The target is a THAP-type domain-containing protein from the TACK group.

Target sequence: MGKVEKGITCSVLGCQESADRSMSLAKAKMSQDLDFDNSKKRVYLCRNHYKDWKKSSKEDRENERMRWN

Starting minibinder sequence: SEEELEEKIIDLAEDEMDDVMDKFIEEFQERIKGLSDEEKERLKEKYLDKYKEEIKKIAEKWKKKYGINFDKEVEHNVQFFMPILTFIIEENSN

All structures and outcomes here are computed predictions, not experimental results.

## Trial 1: H76M/P83K

Given H76M/P83K, the binder was predicted to bind better, and this variant became the working design. The starting sequence could not be placed reliably on the target. Now, on binder helix 3, M76 lay against the target's R61 and E62, and K83 formed a salt bridge with its E64. Removing a proline may also have steadied the helix, but neither change was tested alone.

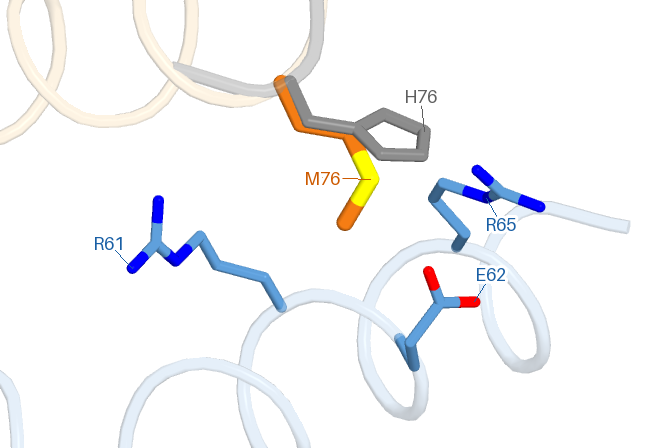
H76M near target R61, E62 and R65, with the old binder laid onto the new pose (old side chain gray, new one orange, target residues blue). These views use one predicted model apiece and draw its polar contacts as dashes; only those that persist from model to model count as bonds in the text.

## Trial 2: I84M/I88R

I84M/I88R made no clear difference to predicted binding and was not kept. On helix 3, I84 had rested against target A26, K27 and M30, and I88 against A26. The variant took a different pose, in which M84 grazed target D20 and R88 formed a salt bridge with it, close to the target's like-charged R47. The tie therefore says little about what the original site tolerates.

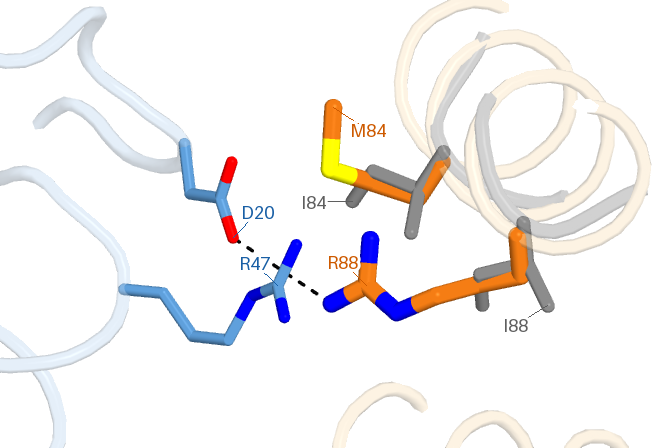
I84M/I88R near target D20 and R47, with the old binder laid onto the new pose.

## Trial 3: M82R/F87Y

The prediction for M82R/F87Y was favorable, and both helix 3 changes were carried forward. F87 had touched target A26, K29 and M30. Y87 kept the latter two and added a hydrogen bond to K29, as suits a ring with a polar tip. Binder position 82 had no lasting contact before or after. Elsewhere, binder D18 gained a salt bridge to target R61, while K83 lost its bridge to target E64. Credit could not be assigned to either change.

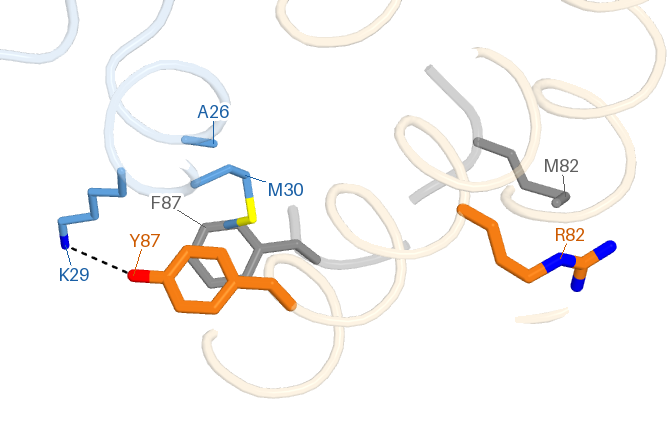
M82R/F87Y with target A26, K29 and M30.

## Trial 4: D18K/E75R

With D18K/E75R, predicted binding deteriorated sharply, and the pair was dropped. D18, on helix 1, had made a backbone hydrogen bond with target K27 and a salt bridge with R61, while E75, on helix 3, lay against target R65. The variant had no reliable pose, plausibly because both changes put positive charge against a positive surface.

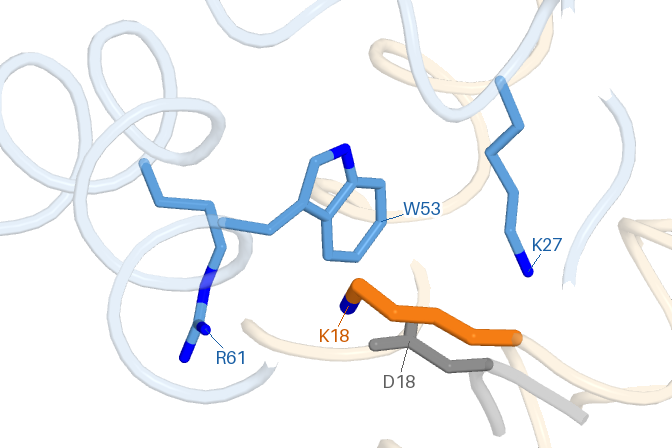
D18K with target K27, W53 and R61.

## Trial 5: E75R

Modelled alone, E75R gave a seemingly weaker binder and was set aside. R75 lost the glutamate's contact with target R65, consistent with repulsion between arginines, and binder D22 lost a hydrogen bond to target S24. The setback was smaller than in trial 4, suggesting that D18K had added harm there.

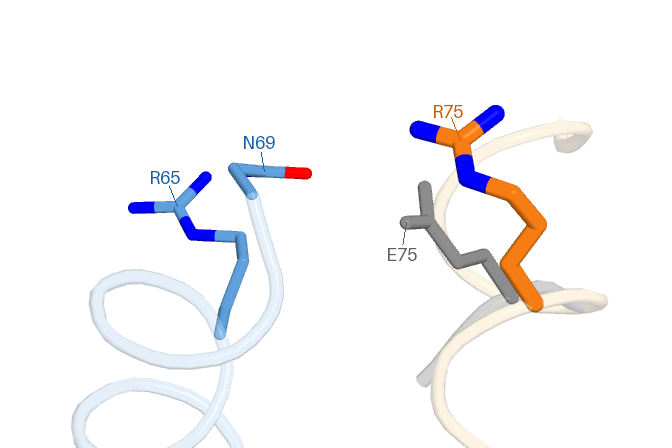
E75R with target R65 and N69.

## Trial 6: D18L

The D18L variant was computed to bind more strongly than the working design and replaced it. Leucine kept the backbone hydrogen bond with target K27 and exchanged the R61 salt bridge for packing against target W53. Binder E14 took over R61, and Q79 gained contact with target E64 and W68, although bridges from binder D11 and D22 to target K58 and R42 were lost. A nonpolar side chain probably suited the tryptophan better, especially with another acid available to pair with R61.

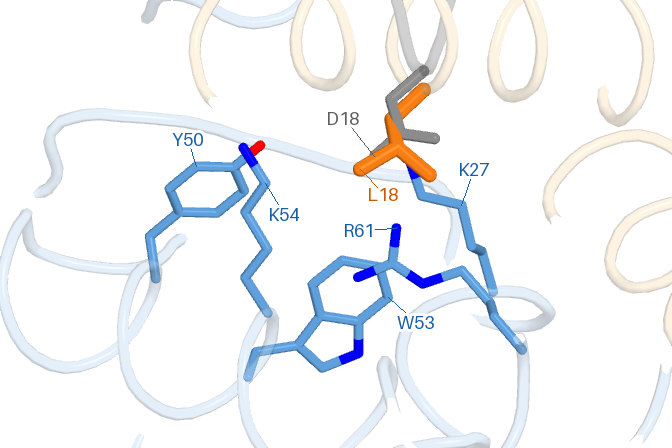
D18L with target K27, Y50, W53, K54 and R61.

## Trial 7: E14D/Q29R

Given E14D/Q29R, both on helix 1, the binder was expected to bind no differently, so the working design stood. D14 kept the salt bridge to target R61 and added packing and a bridge to K54. Binder position 29 went from brushing target A26 to placing positive charge near target K41. A gain and a penalty may have cancelled, or both changes may have mattered little.

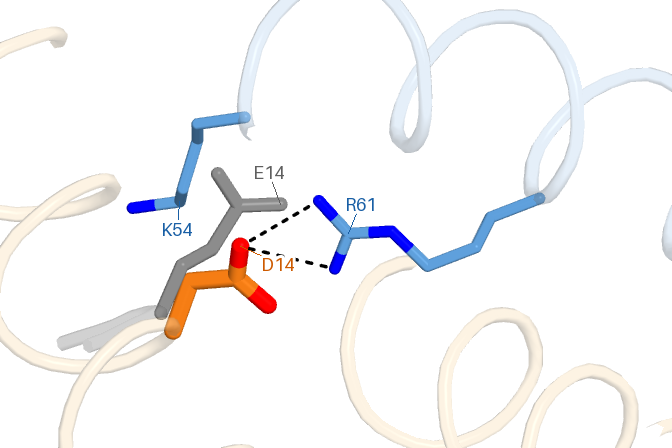
E14D with target K54 and R61.

## Trial 8: M76I

M76I weakened predicted binding and was rejected. Methionine had spanned target R61, E62 and R65, whereas isoleucine reached only the arginines. Binder E14, E75 and Q79 also lost contacts with target R61, N69 and E64, respectively. A long, flexible side chain probably fitted along the carbon stems of these charged residues better than a shorter, branched one.

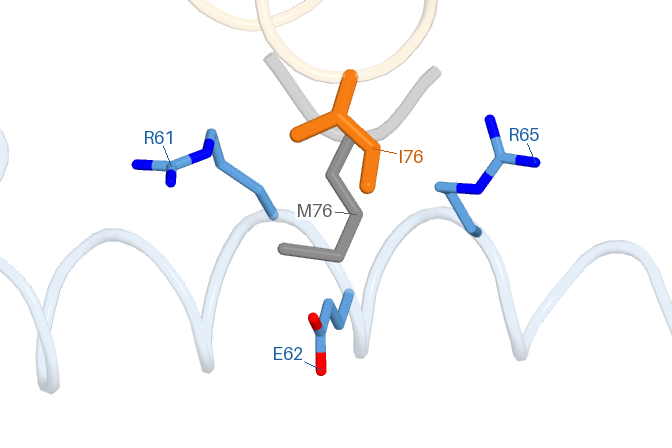
M76I with target R61, E62 and R65.

## Trial 9: L18W/D22W

The computed verdict on L18W/D22W was strongly unfavorable, and neither change was kept. On helix 1, L18 had met target W53. D22 had nestled against target M23 and K27, forming a salt bridge with K27 and a hydrogen bond to the S24 backbone. No dependable pose remained. Two tryptophans probably overcrowded this patch, besides removing the lysine's acidic partner.

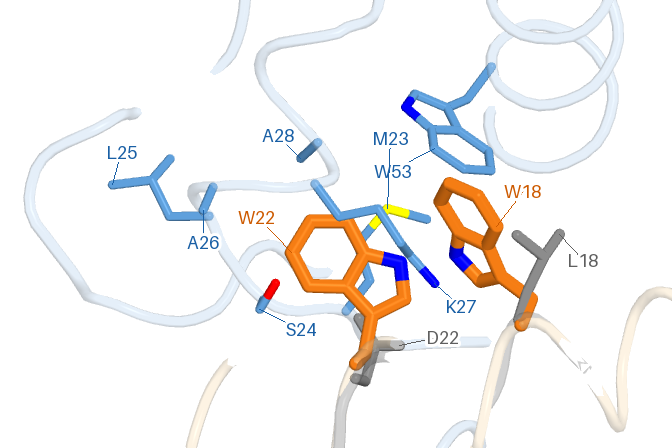
L18W/D22W laid onto the earlier design's pose, with target M23 through A28 and W53.

## Trial 10: D22G/I84L

With D22G/I84L, predicted binding fell far below that of the working design, which was retained. The variant could not be positioned with confidence. Glycine removed the side chain that had engaged target M23, S24 and K27, and may have loosened helix 1. Leucine reshaped the helix 3 surface that had met target A26, K27 and M30. Either change, or both, could have been responsible.

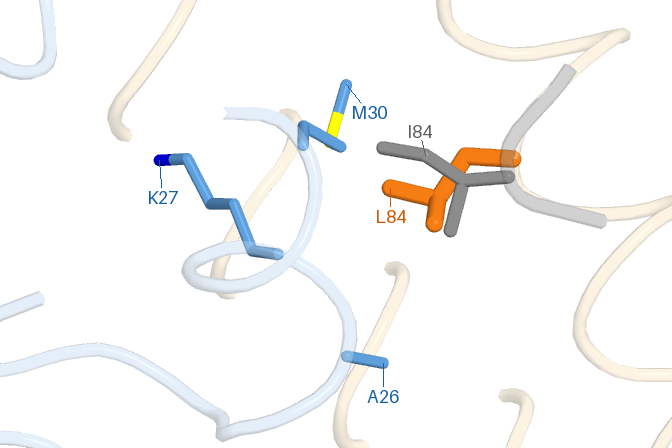
I84L with target A26, K27 and M30.

## Trial 11: E14D/K72R

Modelled with the target, E14D/K72R appeared to be a stronger binder and became the working design. D14 again bridged target K54 as well as R61. On helix 3, R72 stayed against the like-charged target R65, as lysine had, but added a salt bridge to E62. Binder L18 also gained packing with target K54 and R61. The contrast with trial 7 could reflect a benefit from K72R, the absence of Q29R, or both.

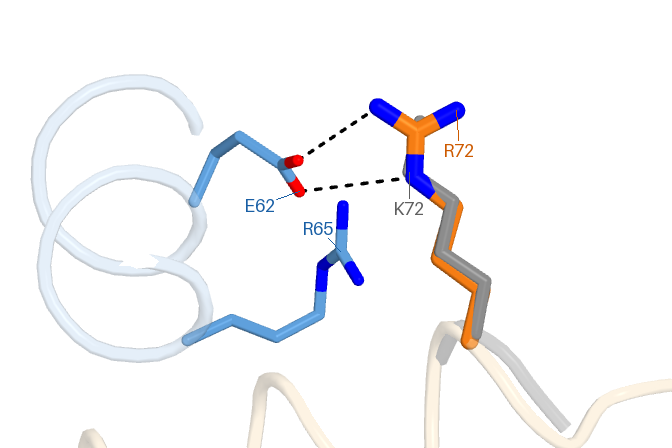
K72R with target E62 and R65.

## Trial 12: D19E

The D19E variant was predicted to bind about as strongly as the working design and was not adopted. This helix 1 residue traded a salt bridge with target R21 for contact with target M1, and binder D15 also lost touch with R21. Those R21 contacts seemed dispensable or easily replaced.

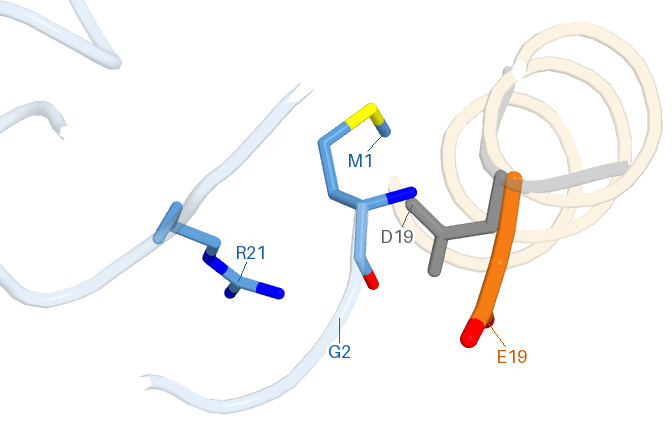
D19E with target M1, G2 and R21.

## Trial 13: Q79A

Given Q79A, the binder was expected to bind better, and the change was kept. On helix 3, glutamine had touched target E64, R65 and W68, while alanine touched only E64. Binder D15 also lost its packing against target R21. These losses did not explain the gain, though alanine's preference for helices or relief of crowding might.

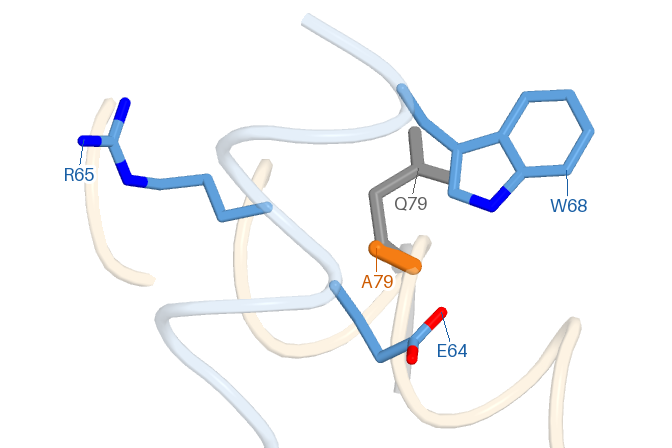
Q79A with target E64, R65 and W68.

## Trial 14: D19E with A79 present

Tried on the new working design, D19E again left predicted binding about the same and was not kept. This time glutamate preserved the salt bridge to target R21, so either acid appeared to serve.

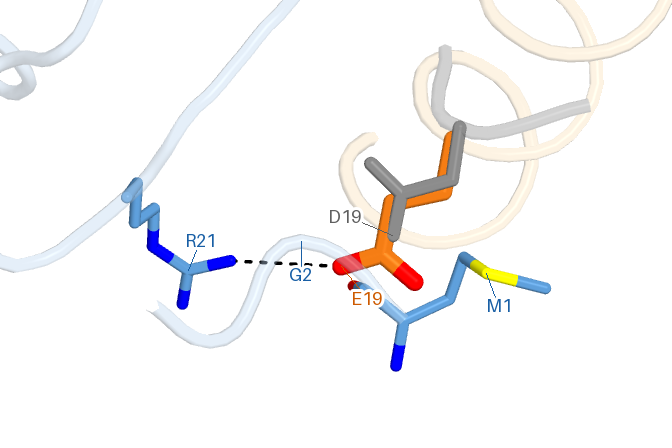
D19E beside target M1, G2 and R21.

## Trial 15: E91K

The prediction for E91K was neutral, and E91 stayed. Near the end of helix 3, a salt bridge with target K29 gave way to neighboring positive charges, and binder K83 lost its bridge to target E64. The contacts suggested a penalty that did not appear, perhaps because water screens charges at the edge of an interface.

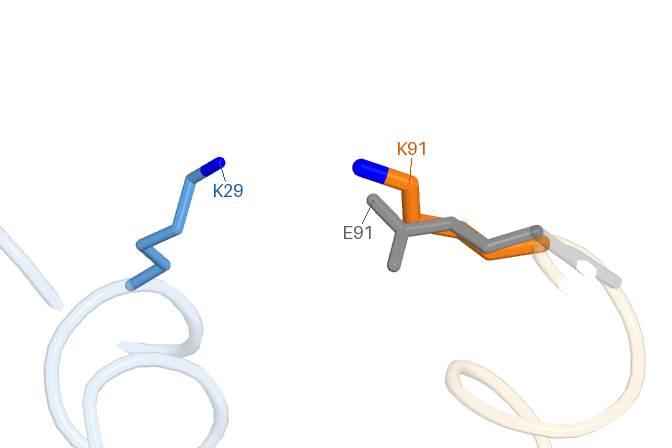
E91K with target K29.

## Trial 16: Y87P

With Y87P, predicted binding held steady, and the working design was unchanged. Proline gave up tyrosine's hydrogen bond to target K29 and its packing against M30. Binder I88 and E91 also lost their contacts with target A26 and K29. Tolerance of a helix breaker here, together with trial 15, suggested that the end of helix 3 contributed little at this stage.

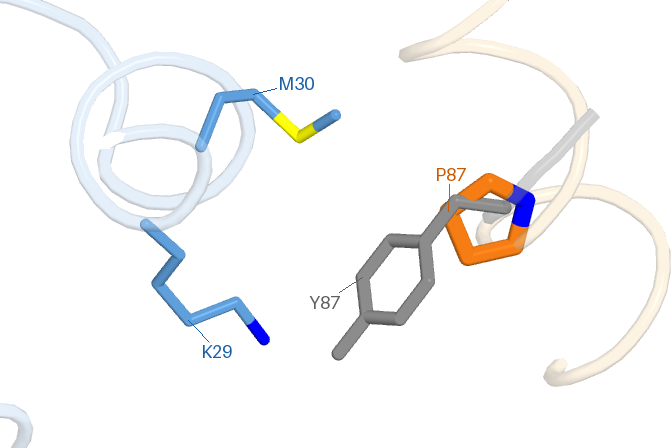
Y87P with target K29 and M30.

## Trial 17: F80D/R82V

In the modelled complex, F80D/R82V looked a much weaker binder, and it was discarded. F80, on helix 3, had sat among target K27, M30, W53 and R61. Aspartate formed a salt bridge with R61 but no longer reached K27 or W53, and binder D14 and D22 lost their bridges to R61 and K27. V82 lacked the contact that R82 had by then made with target W68. Replacing a well-enclosed ring with a charge was the likelier cause, though it was not isolated.

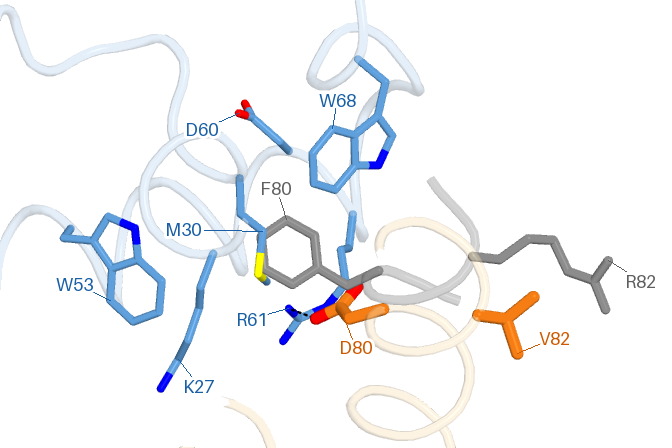
F80D/R82V with target K27, M30, W53, D60, R61 and W68.

## Trial 18: I25H/E30W

The I25H/E30W variant was computed to bind far less strongly and was dropped. On helix 1, I25 had leaned on target S24 and K27. Histidine hydrogen-bonded to S24 but left K27, while W30 forfeited the glutamate's salt bridge to target K41 and found no stable partner. Binder K83, Y87 and I88 lost contacts too, hinting at a disturbance that reached helix 3. The two changes' shares remained unknown.

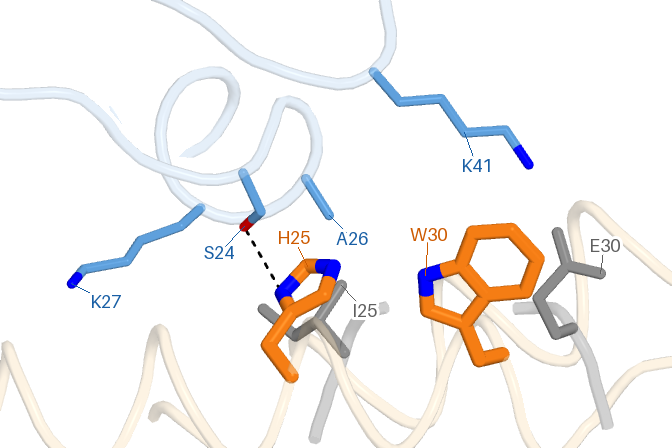
I25H/E30W with target S24, A26, K27 and K41.

## Trial 19: D15S/A79I

Given D15S/A79I, the binder was predicted to bind worse, and the pair was not kept. On helix 1, D15 had packed and hydrogen-bonded with target Y50 and formed a salt bridge with K54. Serine offered only a hydrogen bond to K54. I79 regained glutamine's contacts with target R65 and W68, while binder K83 and E91 lost bridges to target D60 and K29. The result fitted a preference for a small residue at 79, but the lost acid could equally explain it.

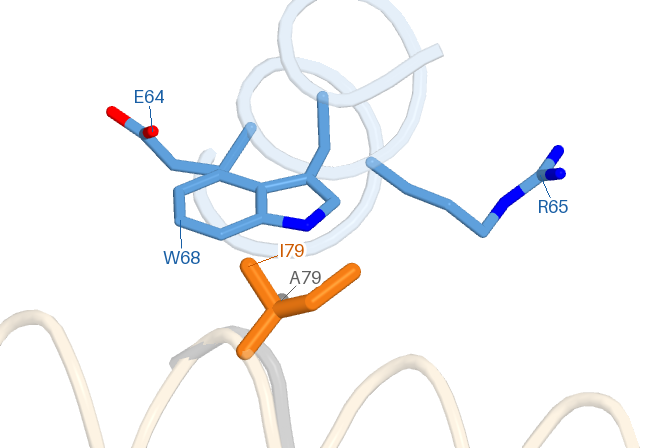
A79I with target E64, R65 and W68.

## The resulting design

The best design overall came from trial 13 and carried E14D/D18L/K72R/H76M/Q79A/M82R/P83K/F87Y. It was predicted to bind far better than the start, with a confidently modelled interface.

Final sequence: SEEELEEKIIDLADDEMLDVMDKFIEEFQERIKGLSDEEKERLKEKYLDKYKEEIKKIAEKWKKKYGINFDREVEMNVAFFRKILTYIIEENSN

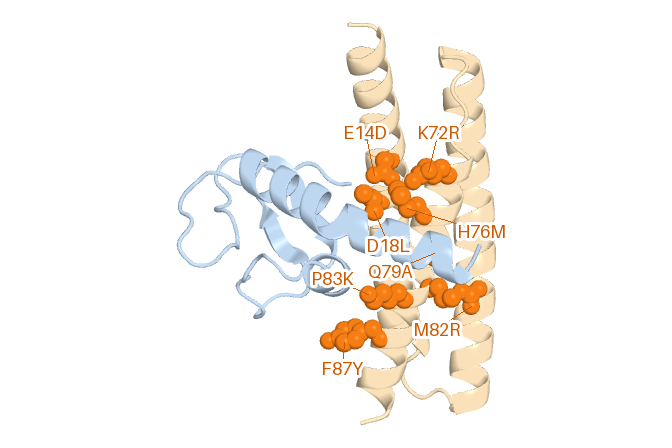
The whole final complex, with the target pale blue, the binder pale orange and side chains that differ from the start as orange spheres.

## What the predictions favored

The predictions favored a nonpolar center on binder helices 1 and 3. L18 and F80 met target W53, and M21, I25, F80 and I84 gathered around target K27. Single changes supported leucine over aspartate at 18, flexible methionine over isoleucine at 76, and small alanine over glutamine at 79. The case for an aromatic ring at 80 and isoleucine at 25 rested on contacts and paired changes.

Around that center, the models favored complementary charges. On the binder, D11, D14 and D15 paired with target K54, D14 also with R61, D22 with K27, E26 with R42, E30 with K41, and E75 with R65. Basic R72 and K83 faced the target's acidic D60, E62 and E64. There was latitude for either acid at binder position 19, and for quite different residues at 87 and 91.

The predictions argued against arginine at binder position 75 and probably lysine at 18. From paired changes only, they also warned against bulky rings at 18 and 22, charge at 80, and giving up the acids at 15, 22 or 30.